# Minibinder design against a bacterial DUF4145 domain-containing protein

Target sequence: MALNDEIITQIDEILGRYKTLRSRSKWSDLSDLNDTGEPTAILTLICDTVKRFAPPRSQYSESVSRLLQEYGPDGCGAITPAMGVLSALRDAYSSGYSRRFAELVHAELFSDFLEMSEYLLSEGFKDPAAVIIGSVLEEHLRQLCVKNSIDINAPSGKPKKADQLNADLAGQGVYSKLDQKSVTGWLDLRNRAAHGKHNEYTMEQVTILLTSVQNFMTRIPA

Starting binder: MSPRQRHRRRVLREAIEILEFDLEEVRDELRRVRDPEDRQGLEFIESHILEGIRALERLLARI

Structure prediction before any mutation:
């Protein structure tokens, strides 16, 4: 079954749990059930589920973070709007929400993606390996920006490109200008792979890219 | 299926989806490209992304 179907099933289980609790309650925020702990439990489950299935930089994740900040982790006033966020996420997956967001839901999976890149290299496929390595590097840069309170969107509202993220991180001193130069080179190799410039790099250079990105992420963790 | 095997299968599917997304971007660029040399480079990348996907699919079938 498709990954989206598994996600939708898990969301529907939570929506069903809310509907059951709602049938026992007079209020949509379940506040008349506070003594049971059930409102806090369902709010926690909703927020955890959104964080698991939506990227940290998404509108869904940001909305949940704002609700928890405004109402607190026990604030049953957040339940109704949090259910709205979860329902919107469910609808996005039902309507063909980009699988890219589902693939980027957990930073702890980056080492596993790099392991897949290593497998592709061992099979002789340098170009797809470079694509995966570059995707992981770009997301790592994005997470470094978030950690250091650097905007990941341009003033236009569109996501910053990887080169802009790199420049901003070096400009804020998250890493050195020498590191910025290295990252520029690694991103350039990936861009060449993504744009058909396959003759401009070698298998050995992609192997070095993999090792370099692994070392960089270990030295400068997000 | 063990929890470890479920995790490995999930990561493989996600890696395949990353490559499928990139493949769609390459194909979109192929519809717009006018320079014959750029077209040749994109066609080569398209073929190799497809081969990479097939390699991951073979691995997925074994686990």
């Amino acid at each position: 079954m498709a990954l989206n179907d598994e996600i939708i099933t898990q969301i529907d289980e939570i929506l069903g749990r809310y509907k059951t609790l709602r049938s026992r309650s007079k209020w949509s925020d379940l506040s008349d059930l506070n003594d049971t702990g059930e409102p806090t439990a369902i709010l926690t489950l909703i927020c955890d589920t959104v964080k698991r299935f939506a990227p940290p930089r998404s509108q869904y994740s940001e909305s949940v973070s704002r609700l928890l900040q405004e109402y607190g982790p026990d604030g049953c006033g957040a339940i109704t709007p949090a259910m709205g966020v979860l329902s919107a996420l469910r609808d996005a997956y039902s309507s063909g929400y980009s699988r890219r967001f589902a693939e980027l839901v957990h930073a702890e999976l980056f080492s596993d993606f790099l392991e897949m890149s290593e497998y592709l290299l061992s099979e002789g496929f340098k170009d797809p390996a470079a694509v995966i390595i570059g995707s992981v590097l770009e997301e790592h840069l994005r997470q470094l920006c978030v950690k250091n309170s650097i905007d990941i969107n341009a003033p236009s509202g569109k996501p910053k490109k990887a080169d802009q993220l790199n420049a901003d991180l070096a400009g804020q001193g998250v890493y050195s200008k020498l590191d910025q130069k290295s990252v520029t080179g690694w991103l350039d190799l990936r861009n060449r792979a993504a744009h058909g410039k396959h003759n401009e790099y070698t298998m050995e250079q992609v192997t070095i890219l993999l090792t370099s990105v692994q070392n960089f992420m270990t030295r400068i963790p997000a | 299926m063990s929890p470890r095997q479920r995790h490995r299968r999930r990561v493989l599917r996600e890696a395949i989806e990353i490559l499928e997304f990139d493949l769609e971007e390459v194909r979109d660029e192929l519809r717009r490209v006018r320079d014959p040399e750029d077209r040749q480079g994109l066609e080569f990348i398209e073929s190799h992304i497809l081969e990479g996907i097939r390699a991951l699919e073979r691995l997925l079938a074994r686990i």

All structures and binding effects here were predicted by computation, not measured.

## 1. I45->A

I45->A, in the binder's second helix, performed about as well in silico as the starting design. Neither had a reliable pose on the target, so trimming the side chain could not be tied to any contact. The start remained the running best.

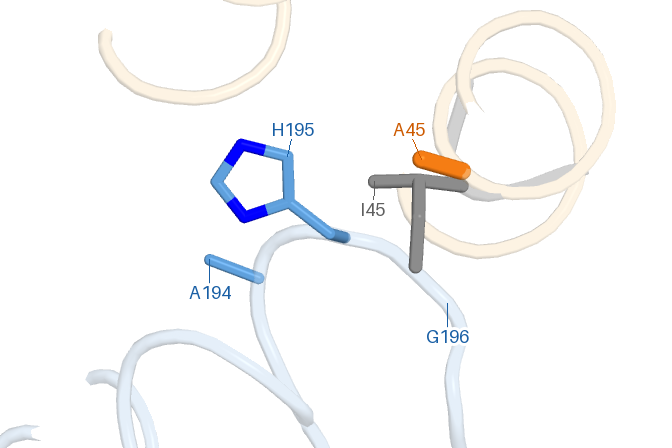
I45->A near target A194, H195 and G196, with the old side chain gray, the new one orange and target residues blue. The close-ups each come from a single predicted structure, whose polar contacts are dashed; some don't hold up in repeat predictions, and the text doesn't count them.

## 2. D22->P

D22->P, in the first helix, was predicted to impair binding and was dropped. The pose remained uncertain, but proline lacks the backbone NH for a helical hydrogen bond and may have distorted the helix.

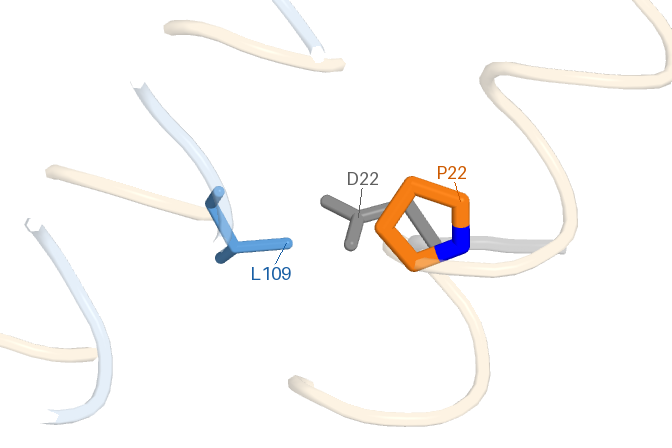
D22->P near target L109.

## 3. E14->R and H48->W

Together, E14->R and H48->W underperformed the running best in silico. They reversed a charge on the first helix and added a bulky ring to the second. With no dependable pose, neither discarded edit could be singled out.

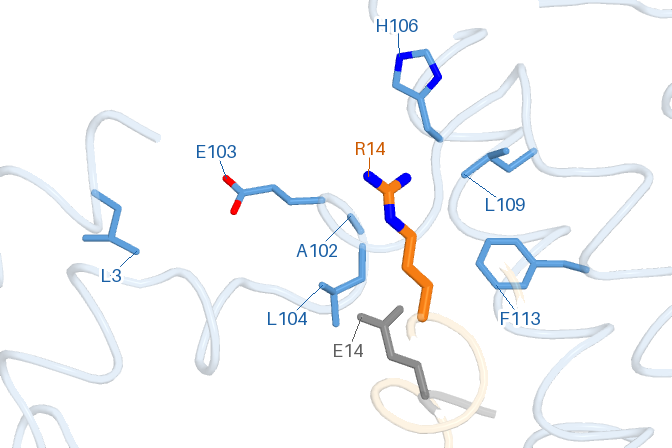
E14->R near target L104, H106, L109 and F113.

## 4. E17->L

E17->L was computed to be roughly neutral and was not kept. Exchanging an acid for a hydrophobic side chain on the first helix left the binder's placement unresolved.

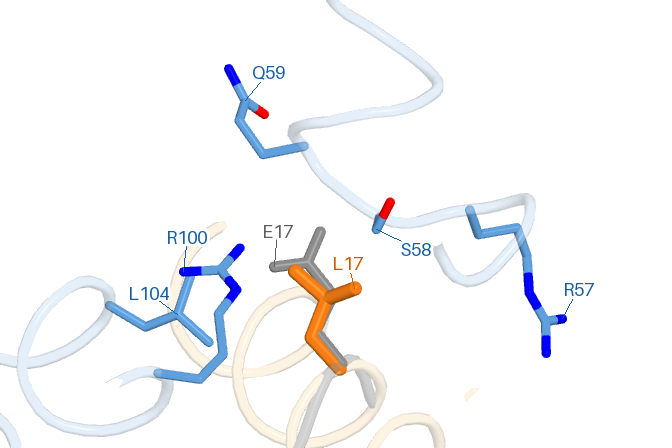
E17->L near target R57, R100 and L104.

## 5. E51->D

Predicted binding changed little with E51->D. This second-helix edit shortened the side chain while preserving its charge, and no clear pose emerged. E51 stayed.

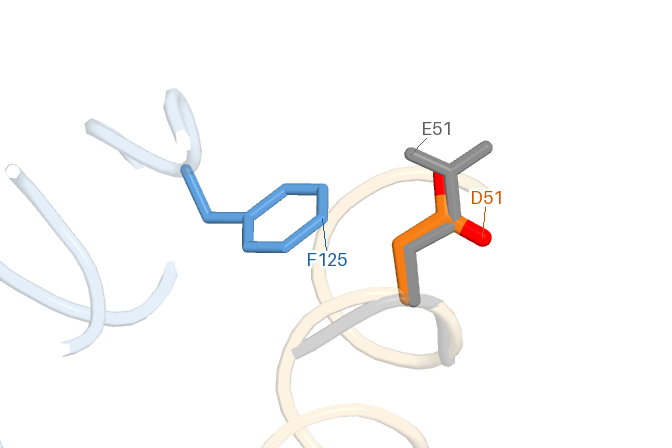
E51->D near target F125.

## 6. I49->V

I49->V roughly matched the running best in silico and was set aside. It left a smaller branched hydrophobe on the second helix, again without a trustworthy pose.

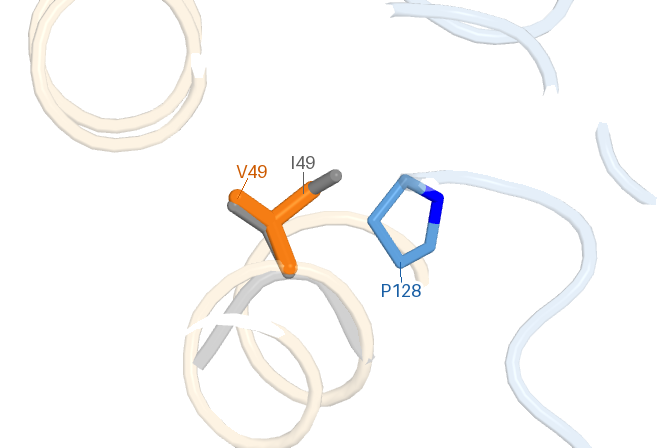
I49->V near target P128.

## 7. L19->Y and I49->K

The pair L19->Y and I49->K was computed to be unfavorable and was dropped. An aliphatic residue on each helix gave way to a larger or charged one. Either could have disturbed hydrophobic packing, but no reliable contacts were available to check.

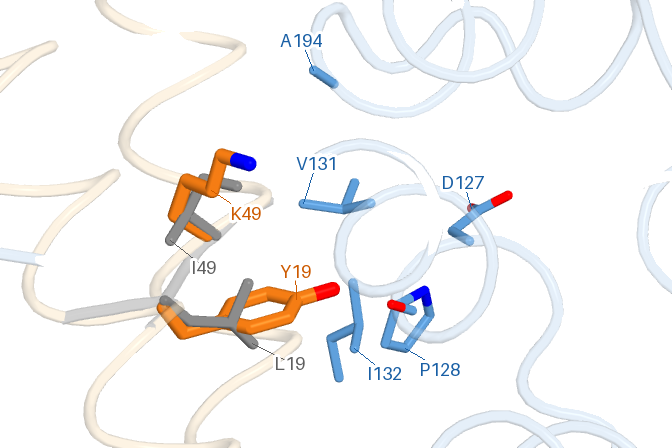
L19->Y and I49->K near target D127, P128, V131, I132 and A194.

## 8. L56->Q

L56->Q was predicted to destabilize the complex, so leucine stayed. The pose was still undefined, although the result suggested that this site late in the second helix preferred a hydrophobic side chain to a polar amide.

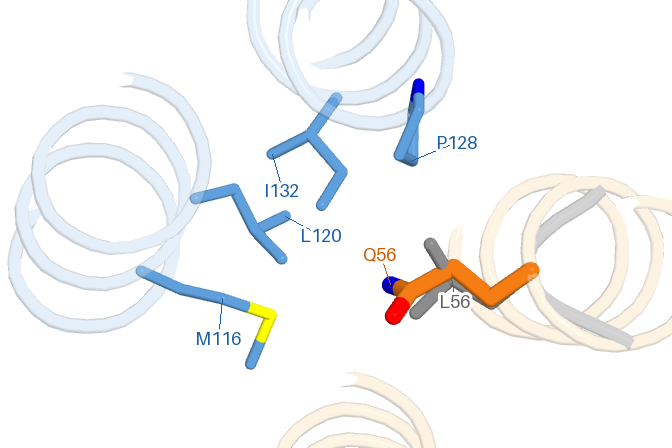
L56->Q near target M116, L120, P128 and I132.

## 9. H48->Q

H48->Q outperformed the start by a wide margin in silico and became the running best. The binder now adopted a well-defined pose, with Q48 on its second helix resting against target D127. A flexible, neutral amide may have fitted beside that acid better than a ring did, though this contact alone did not explain so large a gain.

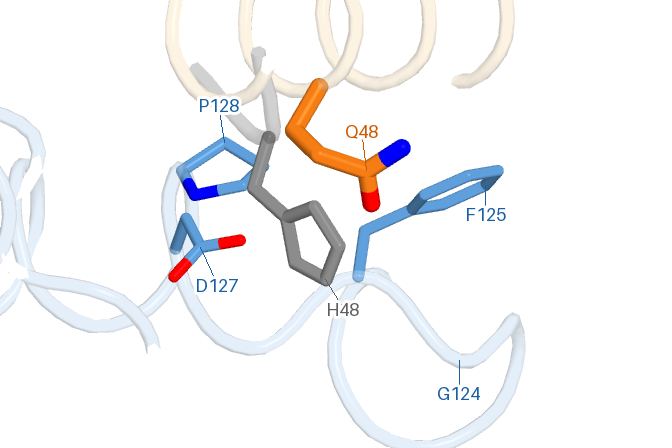
H48->Q near target G124, F125, D127 and P128.

## 10. D28->E and L56->F

Combining D28->E with L56->F was predicted to improve binding, and both were carried forward. On the first helix, D28 had made no consistent target contact, whereas the longer E28 reached target L3. Binder L56 had lain against target Y119 and L120, and F56 extended this to M116 and I132.

Elsewhere, binder F21 met target Y97, while binder R8 lost its salt bridge to target E115 and binder I49 left target P128. The aromatic ring plausibly filled the hydrophobic patch better, but the edits' contributions could not be separated.

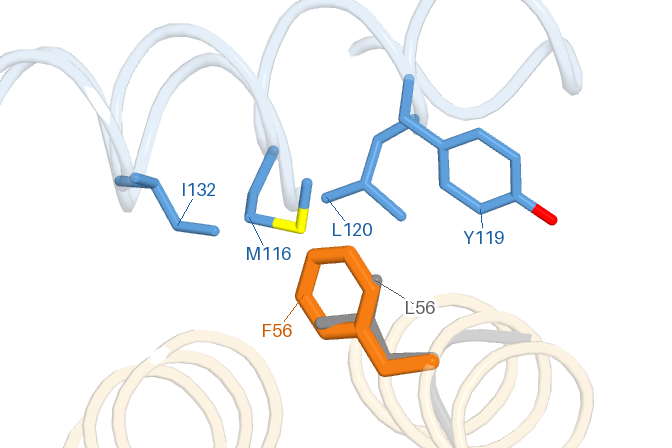
L56->F near target M116, Y119, L120 and I132.

## 11. E14->T

E14->T was computed to be unfavorable relative to the running best and was discarded. Binder E14 had lain against target F113. Threonine kept that contact and added target L104, but binder F21 lost target Y97. The contacts gave no clear explanation; threonine's weaker preference for helices may have contributed.

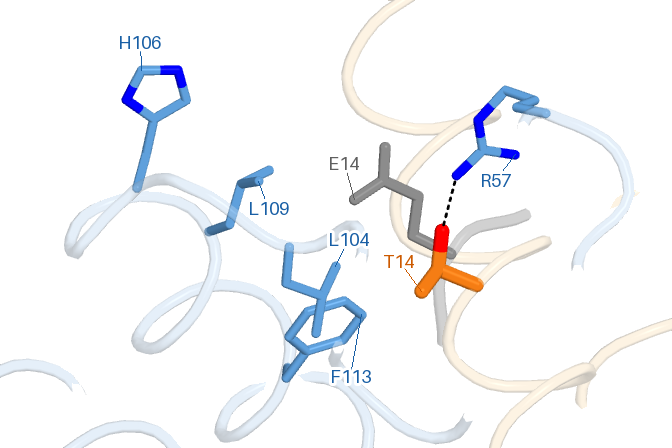
E14->T near target L104, H106, L109 and F113.

## 12. A15->P

A15->P was predicted to destabilize the complex severely. Alanine had sat against target M116, whereas the proline design had no reliable pose at all. Proline probably disrupted the first helix where it met the target, and A15 was retained.

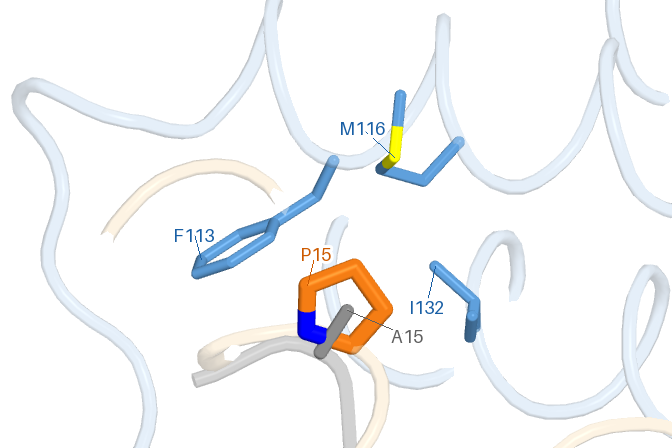
A15->P, overlaid on the earlier pose, near target F113, M116 and I132.

## 13. I45->T

With I45->T, the design outperformed the running best in silico and replaced it. Binder I45 had pressed against target D127 and G196, while T45 only grazed target A193, G196, K197 and H198. Binder E17 gained target L104, binder I49 regained target P128, and binder F21 moved from target Y97 to S98.

A smaller, polar residue may have suited these partly charged surroundings and let the helices settle. Alanine had made no difference here, but was tried before the binder had a defined pose.

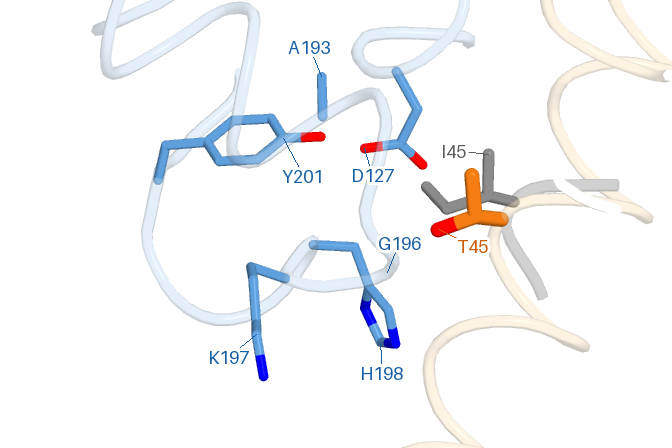
I45->T near target D127, A193, G196, K197 and H198.

## 14. E29->Q and G41->A

E29->Q with G41->A was predicted to impair binding, and neither was kept. Binder E29 had hydrogen-bonded to target H195; Q29 instead leaned on that histidine and bonded to the backbone of target A194. On the second helix, both G41 and A41 only brushed target G196 and H198.

Binder V11 gained target F113, but binder R10 lost its salt bridge to target E108, and binder I18 and F21 lost target V105 and S98, respectively. These losses may have mattered, though which edit caused them was unclear.

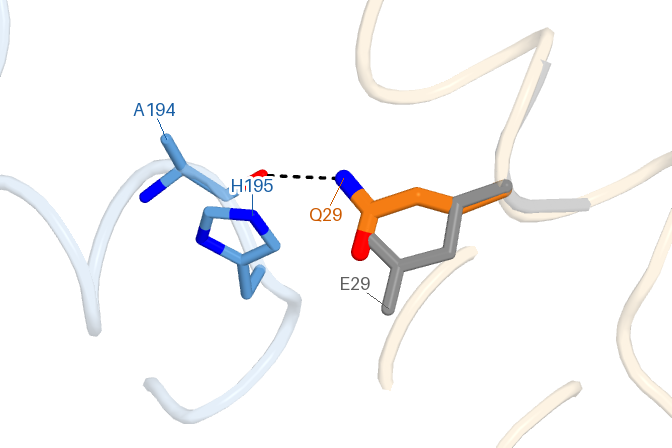
E29->Q near target A194 and H195.

## 15. I18->V

I18->V underperformed the running best in silico and was dropped. On the first helix, isoleucine had nestled against target V105 and F113, while valine contacted target F101 instead. The shorter side chain apparently could not span the same hydrophobic surface.

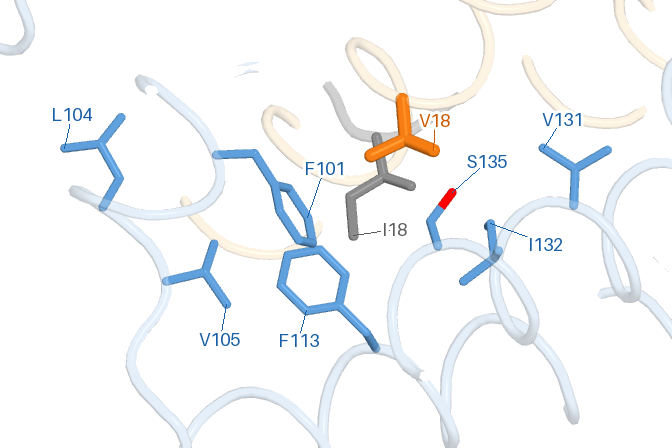
I18->V near target F101, V105 and F113.

## 16. F56->I

F56->I was computed to be strongly unfavorable, so F56 stayed. Isoleucine held target M116 and L120 but lost Y119 and I132. Binder V11 moved from target M116 to F113, binder H7 lost target D112, and binder F21 lost target S98.

Hydrophobicity alone seemed insufficient. Taken with the leucine and glutamine designs, this suggested that the patch suited a broad nonpolar ring.

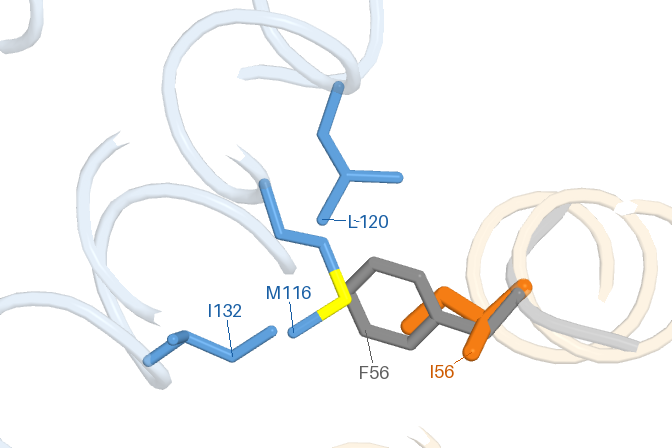
F56->I near target M116, L120 and I132.

## 17. F44->A

F44->A left predicted binding about the same and was not adopted. Both side chains touched target H198 from the second helix, but the pose shifted. Binder T45 gained a hydrogen bond to target D127, and binder V11 and D22 gained target F113 and A194, respectively. Binder I18 lost target V105, and binder F21 lost target S98 and F101. These changes may have offset each other, leaving the ring dispensable.

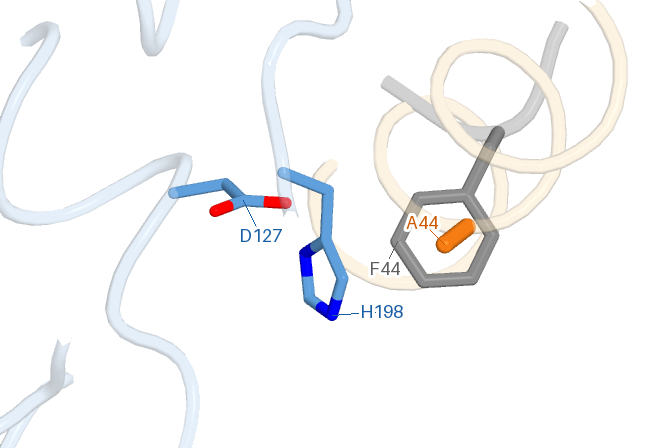
F44->A near target D127 and H198.

## The best design

Design 13 was the best overall, carrying D28->E, I45->T, H48->Q and L56->F. It far outperformed the start in silico and had a confidently predicted interface.

Final binder: MSPRQRHRRRVLREAIEILEFDLEEVREELRRVRDPEDRQGLEFTESQILEGIRAFERLLARI

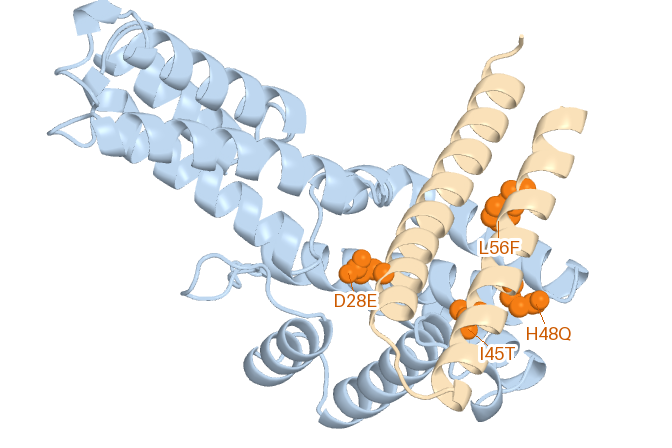
The whole final complex, with the target pale blue, the binder pale orange and side chains differing from the start as orange spheres.

## What this target wants from a binder

The predictions favored hydrophobic coverage of the target's helices. The clearest preferences were for aromatic binder F56 against target M116, Y119, L120 and I132, and for binder I18 against target V105 and F113. Binder V11, L12 and A15 added packing around target F113 and M116, while binder L19 covered target P128, V131 and I132. Binder F21, I49 and L59 met target F101, P128 and Y119, respectively.

Near target D127 and the loop from H195 to K197, the predictions favored neutral polar residues: glutamine at binder position 48 and threonine at 45. The modelled interface also included salt bridges from binder R10 and D38 to target E108 and K197, and hydrogen bonds from binder H7 and E29 to target D112 and H195. Their individual importance was not isolated.

In the binder, the predictions argued against proline in the first helix, threonine at 14, valine at 18, and glutamine or isoleucine at 56. Position 44 appeared to tolerate a small side chain.